# Designing a minibinder against a STAS/SEC14 domain

This site asks a binder to fit a mixed surface, where oily side chains sit among charged residues and exposed loop backbone. Covering the oily parts must be balanced against taking water away from the polar ones. The target is a STAS/SEC14 domain-containing protein from Cytophagales, and the binder has 66 residues in three helices. All structures and outcomes here are predictions from computation, and none has been checked by experiment.

Target sequence: MSAALQDIVDLSFRDDLGLLFSRWLRQVDDAEVRQGYEASLALAAPRRARYWLLDMRRRGMVSTAATRWVMEAFLPRLVATLSGHVYLAYLISPAHESELPSVVSNAPPADDRCRVQVFTDEPSAMQWLAHNRQLNLPHAQSTPTTTGT

Starting binder: MDEEEEKERLKRAIIALARKHEALLSPVMRAQAINQLAYADGDDEYAVKNLREFLDYLREYFERRQ

In silico complex, binder last:
Amino acid sequence: MSAALQDIVDLSFRDDLGLLFSRWLRQVDDAEVRQGYEASLALAAPRRARYWLLDMRRRGMVSTAATRWVMEAFLPRLVATLSGHVYLAYLISPAHESELPSVVSNAPPADDRCRVQVFTDEPSAMQWLAHNRQLNLPHAQSTPTTTGT
Amino acid sequence: MDEEEEKERLKRAIIALARKHEALLSPVMRAQAINQLAYADGDDEYAVKNLREFLDYLREYFERRQ
């Protein structure tokens, strides 16, 4: 990851959890949105990481053009690259979540292999990702041996 | 109308539009709407412009899917 990119996102992959962490560090412009998402995918692809926590609490507002790019260009390519269902947990500030409809989770016509959920606390986001990962694992034991505490 | 009043008007319009079309609201678009609403509460100098553009995109999004 380049020095400029490290100013935008803090990327890591936890092998023991099977989770990619994409932690956005400050307000970004449209090019930086693309760079951060592309770098996240670049980390994910060789690892086949389908379970992402995207910490957006510090990123701030992005333009509608950036949103359109995510929705219409990036997410379809993400799903195509990773094959299978991809799970994105967006960690955001707690305001406004209850003001939008949450009980109608119809799959849109675009691509329902990309499952997105919004959270306001990290433990809940991690539980959701871990739960879905467990459901998609083979029945054989695949849990890492790292959980000593 | 000052910027704070216009921000609140746009936030309410986004919420109302999403409720009106809840059957068409994808989880990804819901996540983007929550993000826009949450960060508009800050003092981002572009908040009003971003909310207006997002509201237009949301209308376009629902119109294509009706």

Every edit is in the binder. Each mutant is built on and compared with the reference, the best design so far, which is initially the starting binder.

## Around target T64 and the flanking loops

Should I prioritize E53D, which shortens a third-helix glutamate that only grazes target T64?

Result: No particular reason; predicted binding is about unchanged, and the edit is left out. Aspartate keeps both the charge and the marginal contact, so length probably matters little here.

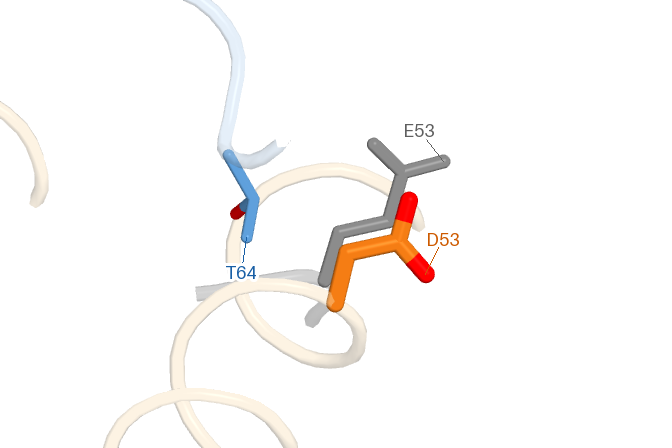
E53D beside target T64, with the old side chain gray, the new one orange and target residues blue. Each close-up shows one of several predicted models, with close polar atoms joined by dashes; the text follows the consensus of the predictions, so the two can differ.

Does Y39D improve affinity? This second-helix tyrosine hydrogen-bonds to the backbone of target R57 and rests against G60 and M61.

Result: No, predicted affinity is steady, and the reference stays. Aspartate still meets target G60 and M61, but the R57 bond disappears, as does one from binder L37 to target H96. Neither bond seems essential.

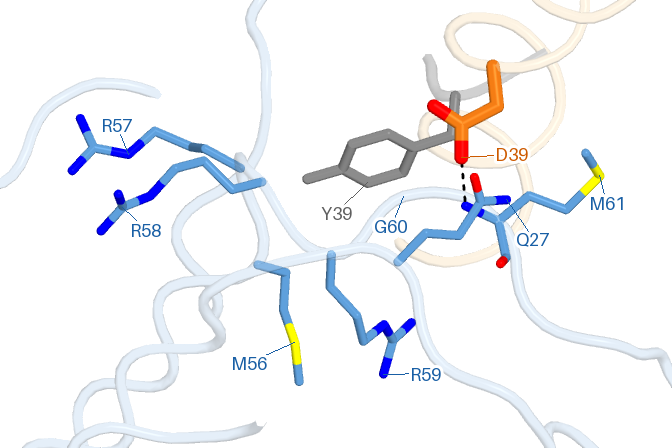
Y39D with the target segment from M56 to M61.

Is binding increased, decreased or unchanged by F54L, at a third-helix residue whose backbone hydrogen-bonds to target T64?

Result: Essentially unchanged in the prediction, so it is not adopted. Leucine keeps the bond, which needs no aromatic ring. Small gains elsewhere, at target Y90, V62 and M61, bring no clear benefit.

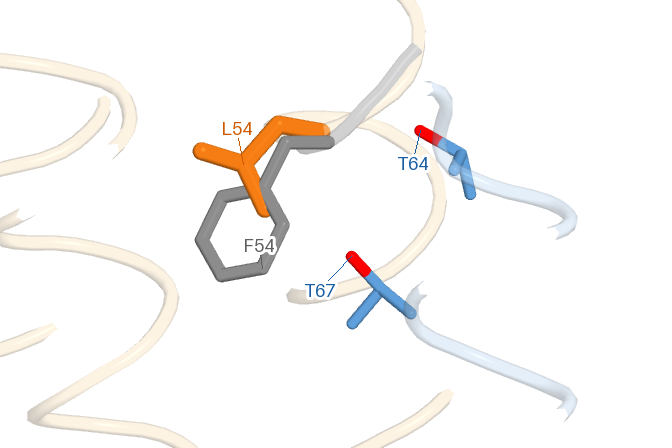
F54L near target T64 and T67.

Does D44Q/F54V reduce the binder's hold? Both sit in the third helix, where D44 brushes target M61 and F54 makes its backbone bond to target T64.

Result: Yes, the predicted hold is reduced, and the pair is dropped. The mutant cannot be placed reliably on the target. Valine may support the helix less well than phenylalanine or leucine, but D44Q could also be responsible.

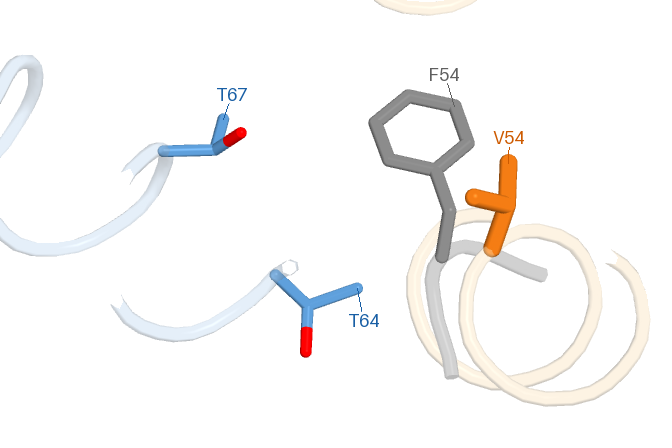
F54V near target T64 and T67.

Should R30F/Y57H go into affinity maturation? Second-helix R30 hydrogen-bonds to the backbone of target E97 and P101 and lies against L100. Third-helix Y57 covers target T64 and R68 and hydrogen-bonds to E72.

Result: No; it is predicted to undermine binding severely, and no dependable binding arrangement emerges. Phenylalanine cannot make arginine's side-chain hydrogen bonds, and histidine lacks tyrosine's reach. Either loss could matter.

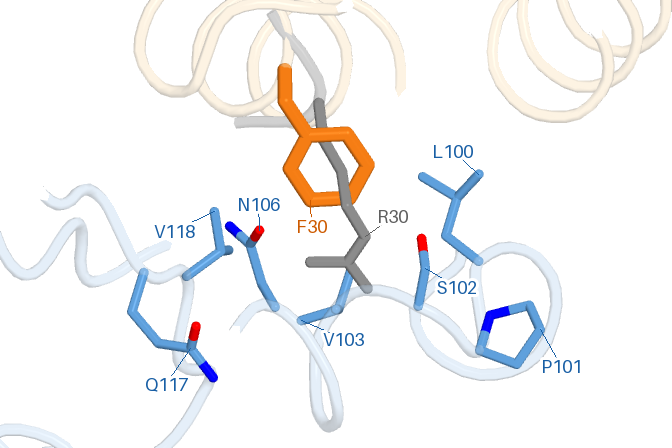
R30F among target L100 to V103, N106, Q117 and V118.

Should I prioritize L25T/Y57V? L25, in the loop before the second helix, touches target P101, while Y57 spans target T64, R68 and E72.

Result: No, deprioritize it; predicted binding falls, and the binder's placement becomes uncertain. Threonine offers less oily surface, and valine has neither ring nor hydroxyl, but their effects cannot be separated.

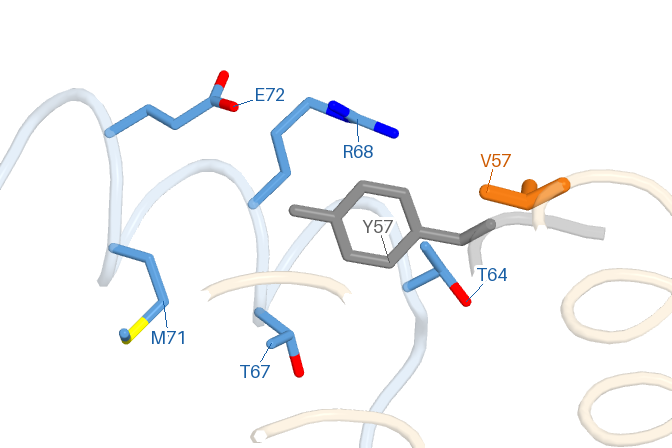
Y57V facing target T64, T67, R68, M71 and E72.

## The H96 patch and the R68 helix

Does A38V/Y46F improve affinity? Second-helix A38 scarcely reaches target A95 and H96, and third-helix Y46 has no consistent target contact.

Result: Yes, predicted affinity improves greatly, and this mutant becomes the reference. V38 nestles against target S93 and A95, and binder A31 now meets target Y90, while F46 still lacks a steady contact. Valine may fill a gap, or phenylalanine may help the binder's own packing; neither edit is tried alone.

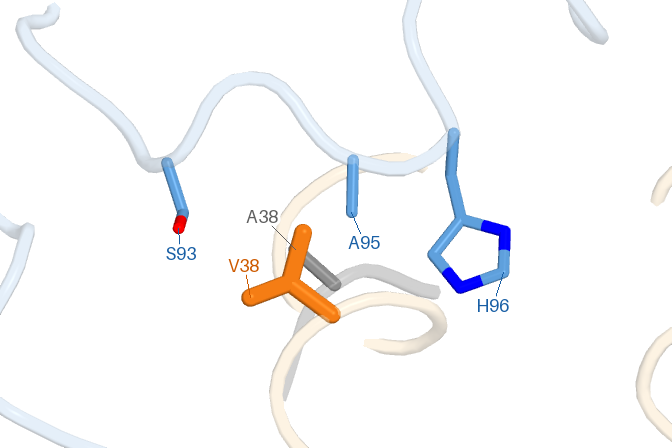
A38V beside target S93, A95 and H96.

How would you classify the effect of L37F, at a second-helix leucine resting on target H96 and L100?

Result: Predicted binding is sharply decreased, so leucine stays. Phenylalanine touches the same two residues and binder A18 gains target P101, but binder V38 loses target A95. The ring may be too bulky to let its neighbor settle.

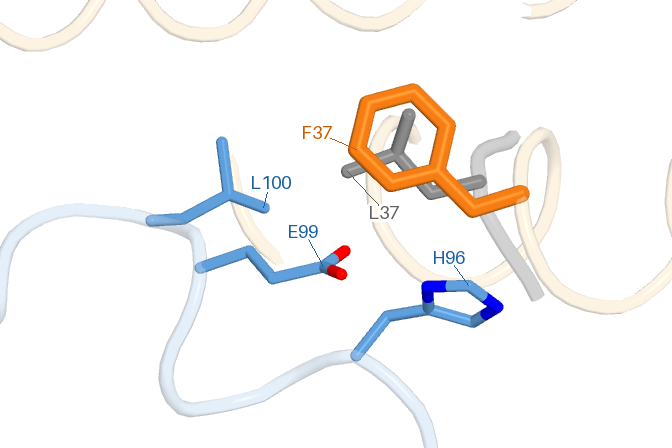
L37F with target H96, E99 and L100.

Does S26A/L37A loosen the hold? Loop residue S26 only skims target V103, and L37 leans on target H96 and L100.

Result: No, the predicted hold is about the same, and the reference is retained. Neither alanine makes a steady contact, and the binder shifts. Its first helix loses contacts with target E99 and P101, while Q32 gains a hydrogen bond to target Y90 and I34 reaches target V118. These gains may offset the losses.

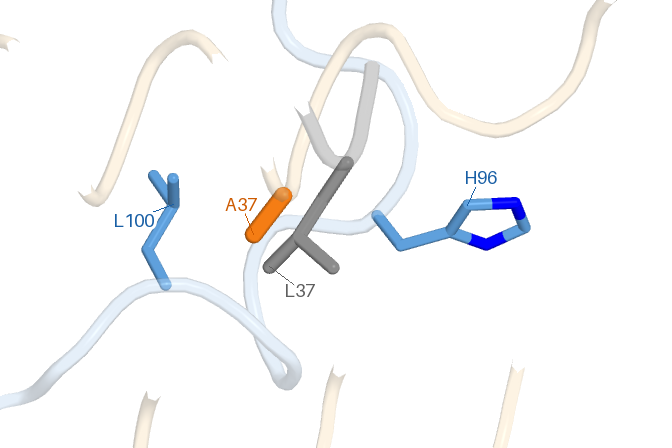
L37A near target H96 and L100.

Should Y57Q go into affinity maturation? In the reference, this tyrosine lies across target T64, T67 and R68 and hydrogen-bonds to E72.

Result: No; it is predicted to weaken binding drastically, leaving no trustworthy model of the complex. Glutamine can form hydrogen bonds, so polarity alone seems insufficient. Together with the histidine and valine mutants, this suggests a need for tyrosine's broad ring and distant hydroxyl.

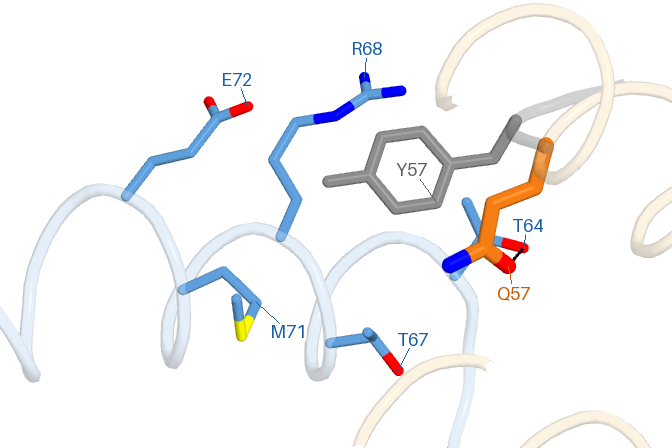
Y57Q facing target T64, T67, R68, M71 and E72.

## Around target Y90 and M61

Should I prioritize N35L, at a second-helix asparagine that only lightly touches the target loop from R59 to V62?

Result: Yes; predicted binding rises, and the edit joins the reference. Leucine reaches target M56, Y90 and I92, probably burying a hydrophobic patch that asparagine leaves unused. Binder I34 and V38 gain target V118 and H96, respectively, although L25 loses target V103.

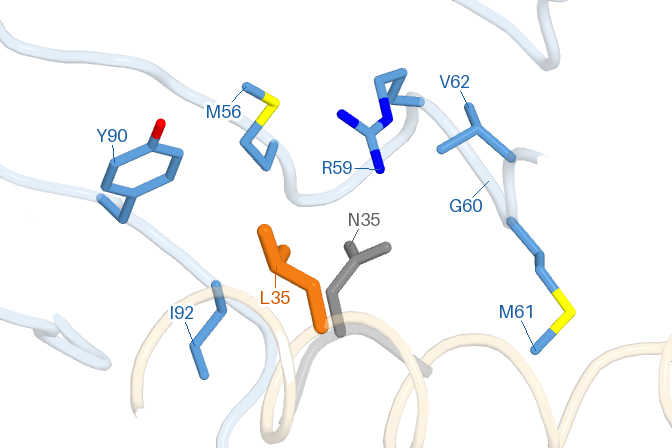
N35L among target M56, R59 to V62, Y90 and I92.

Does L37K improve affinity, putting a charge where leucine contacts target H96 and L100?

Result: No, predicted affinity drops steeply, and the edit is rejected. No reliable placement is found, but burying a charge here is plausibly costly. This position seems to tolerate shrinking, at least alongside S26A, better than added bulk or positive charge.

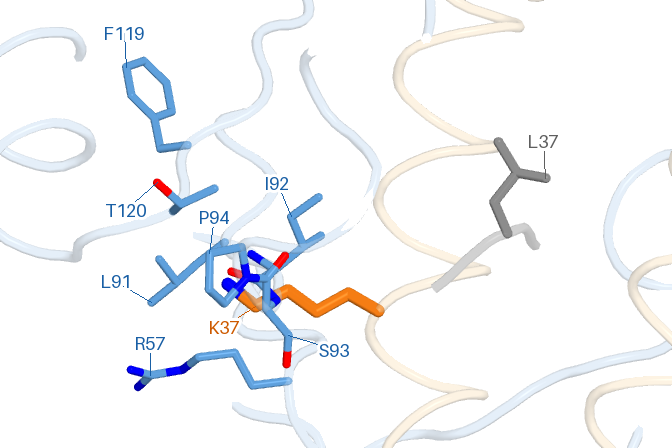
L37K laid onto the reference's pose, with target R57, L91 to P94, F119 and T120.

Does N50L increase binding, decrease it or leave it unchanged? This third-helix asparagine touches target M61, and its backbone hydrogen-bonds to T64.

Result: Predicted binding is about unchanged, so asparagine stays. Leucine keeps target M61, which binder A40 now also touches, but the T64 bond goes, along with first-helix contacts to target E99, L100 and P101. The changes may roughly cancel.

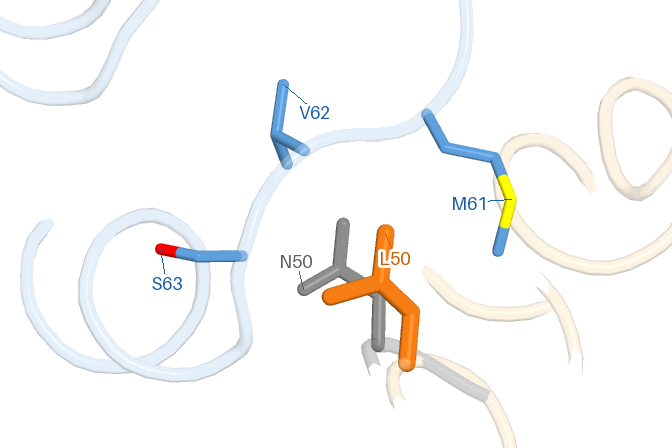
N50L beside target M61, V62 and S63.

Does K11S/A31F weaken the hold? First-helix K11 just brushes target H96, and second-helix A31 sits against target Y90.

Result: Yes, the predicted hold is greatly reduced, and the pair is discarded. S11 has no steady contact. F31 keeps target Y90 and adds V118, but binder L35 loses target M56 and Y90, and I15 loses target L100. The ring may crowd out L35, though a role for K11S cannot be excluded.

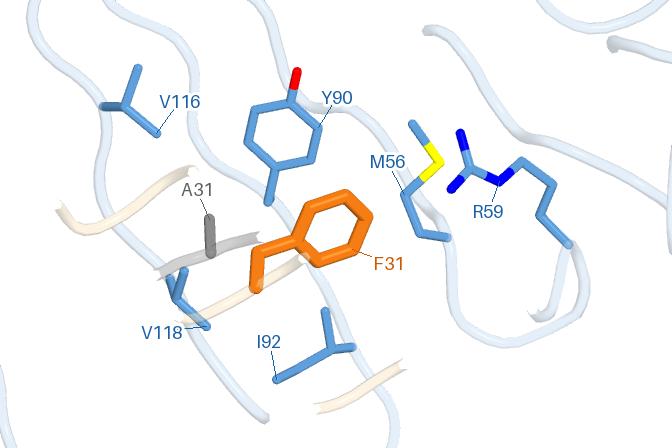
A31F among target M56, R59, Y90, I92, V116 and V118.

## The L100 to A107 stretch and the neighboring strands

Should E22A go into affinity maturation, trimming a first-helix glutamate that lies against target P101?

Result: Yes; it is predicted to boost binding, and it enters the reference. Alanine touches target V104 and N106 and makes backbone-to-backbone hydrogen bonds with N106 and A107. Removing a long, charged side chain probably lets this loop approach. Binder R30 and Q36 gain hydrogen bonds to the target's L100 backbone and T67, respectively, while L25 and P27 each lose a contact.

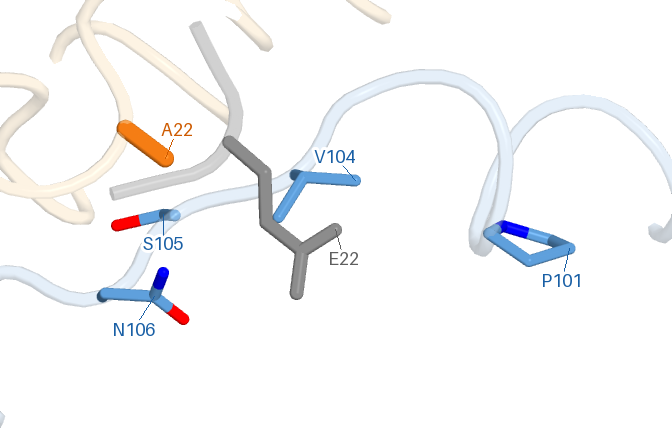
E22A with target P101, V104, S105 and N106.

Should I prioritize L35F, enlarging the leucine that contacts target M56 and Y90?

Result: No, deprioritize it; predicted binding falls heavily. Phenylalanine keeps both partners and adds target I92, but binder A31 and Q32 lose target Y90, and L51 loses target M61. The patch seems to suit leucine's size, with a rigid ring displacing its neighbors.

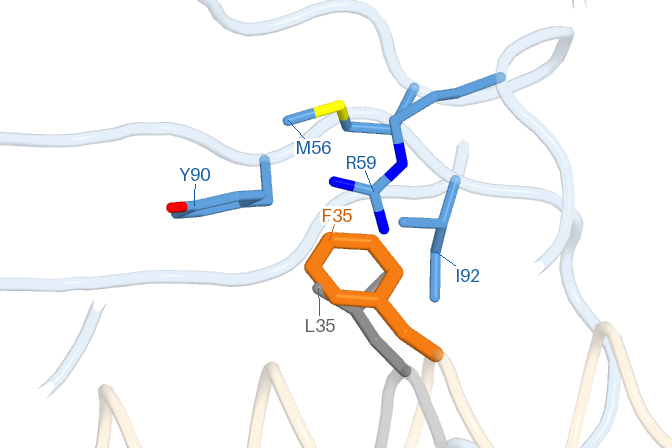
L35F among target M56, R59, Y90 and I92.

Does I34Y improve affinity? This second-helix isoleucine is tucked against target L100, V103 and V118.

Result: No, predicted affinity drops, and isoleucine stays. Tyrosine keeps target L100 and V118 but loses V103. Despite new contacts elsewhere, the hydrogen bonds from binder R30 to target L100 and from Q36 to target T67 disappear. A larger, partly polar side chain probably fits this oily cluster less well.

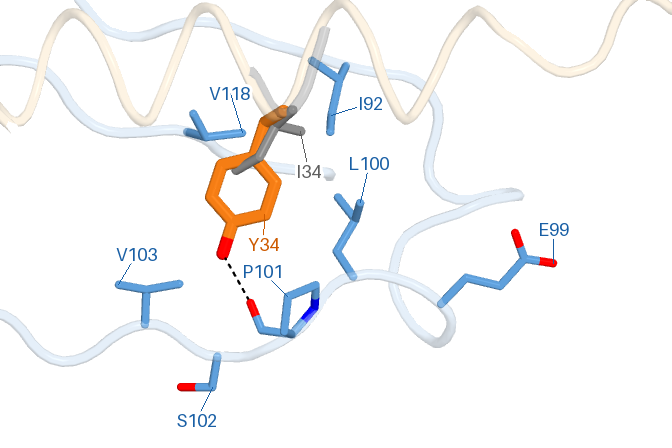
I34Y among target I92, E99 to V103 and V118.

## What the target wants from a binder

The best design carries E22A/N35L/A38V/Y46F. It is predicted to bind far better than the starting binder, and its interface is modelled with confidence.

Final binder: MDEEEEKERLKRAIIALARKHAALLSPVMRAQAILQLVYADGDDEFAVKNLREFLDYLREYFERRQ

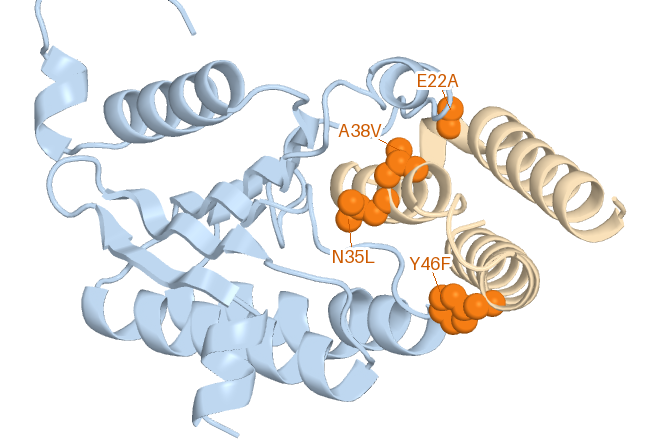
The final complex, with the target pale blue, the binder pale orange and side chains that differ from the start as orange spheres.

The predictions favor a second helix with medium-sized aliphatic side chains at its center: I34 against target L100, V103 and V118, and L35 against target M56 and Y90. They also favor V38 and F46 as a pair, which in the final model touch target H96/E99 and M61/S63, respectively. A small residue at binder position 22 appears to let the target's N106 loop pair with the binder's backbone.

On the third helix, the predictions favor keeping Y57, with its ring on target T64 and R68 and its hydrogen bond to E72. Binder R30's bonds to target backbone and the small A31 also look worth keeping, though both are changed only in double mutants. Binder V28 covers target M71, L75 and V116, and binder E60 and R64 form salt bridges with target R68 and E72, but these three are never varied.

Binder positions 39, 50, 53 and 54 each accept a single substitution with little predicted effect. The changes to avoid are aromatic rings at 34, 35, 37 and probably 31, lysine at 37, and smaller replacements for Y57.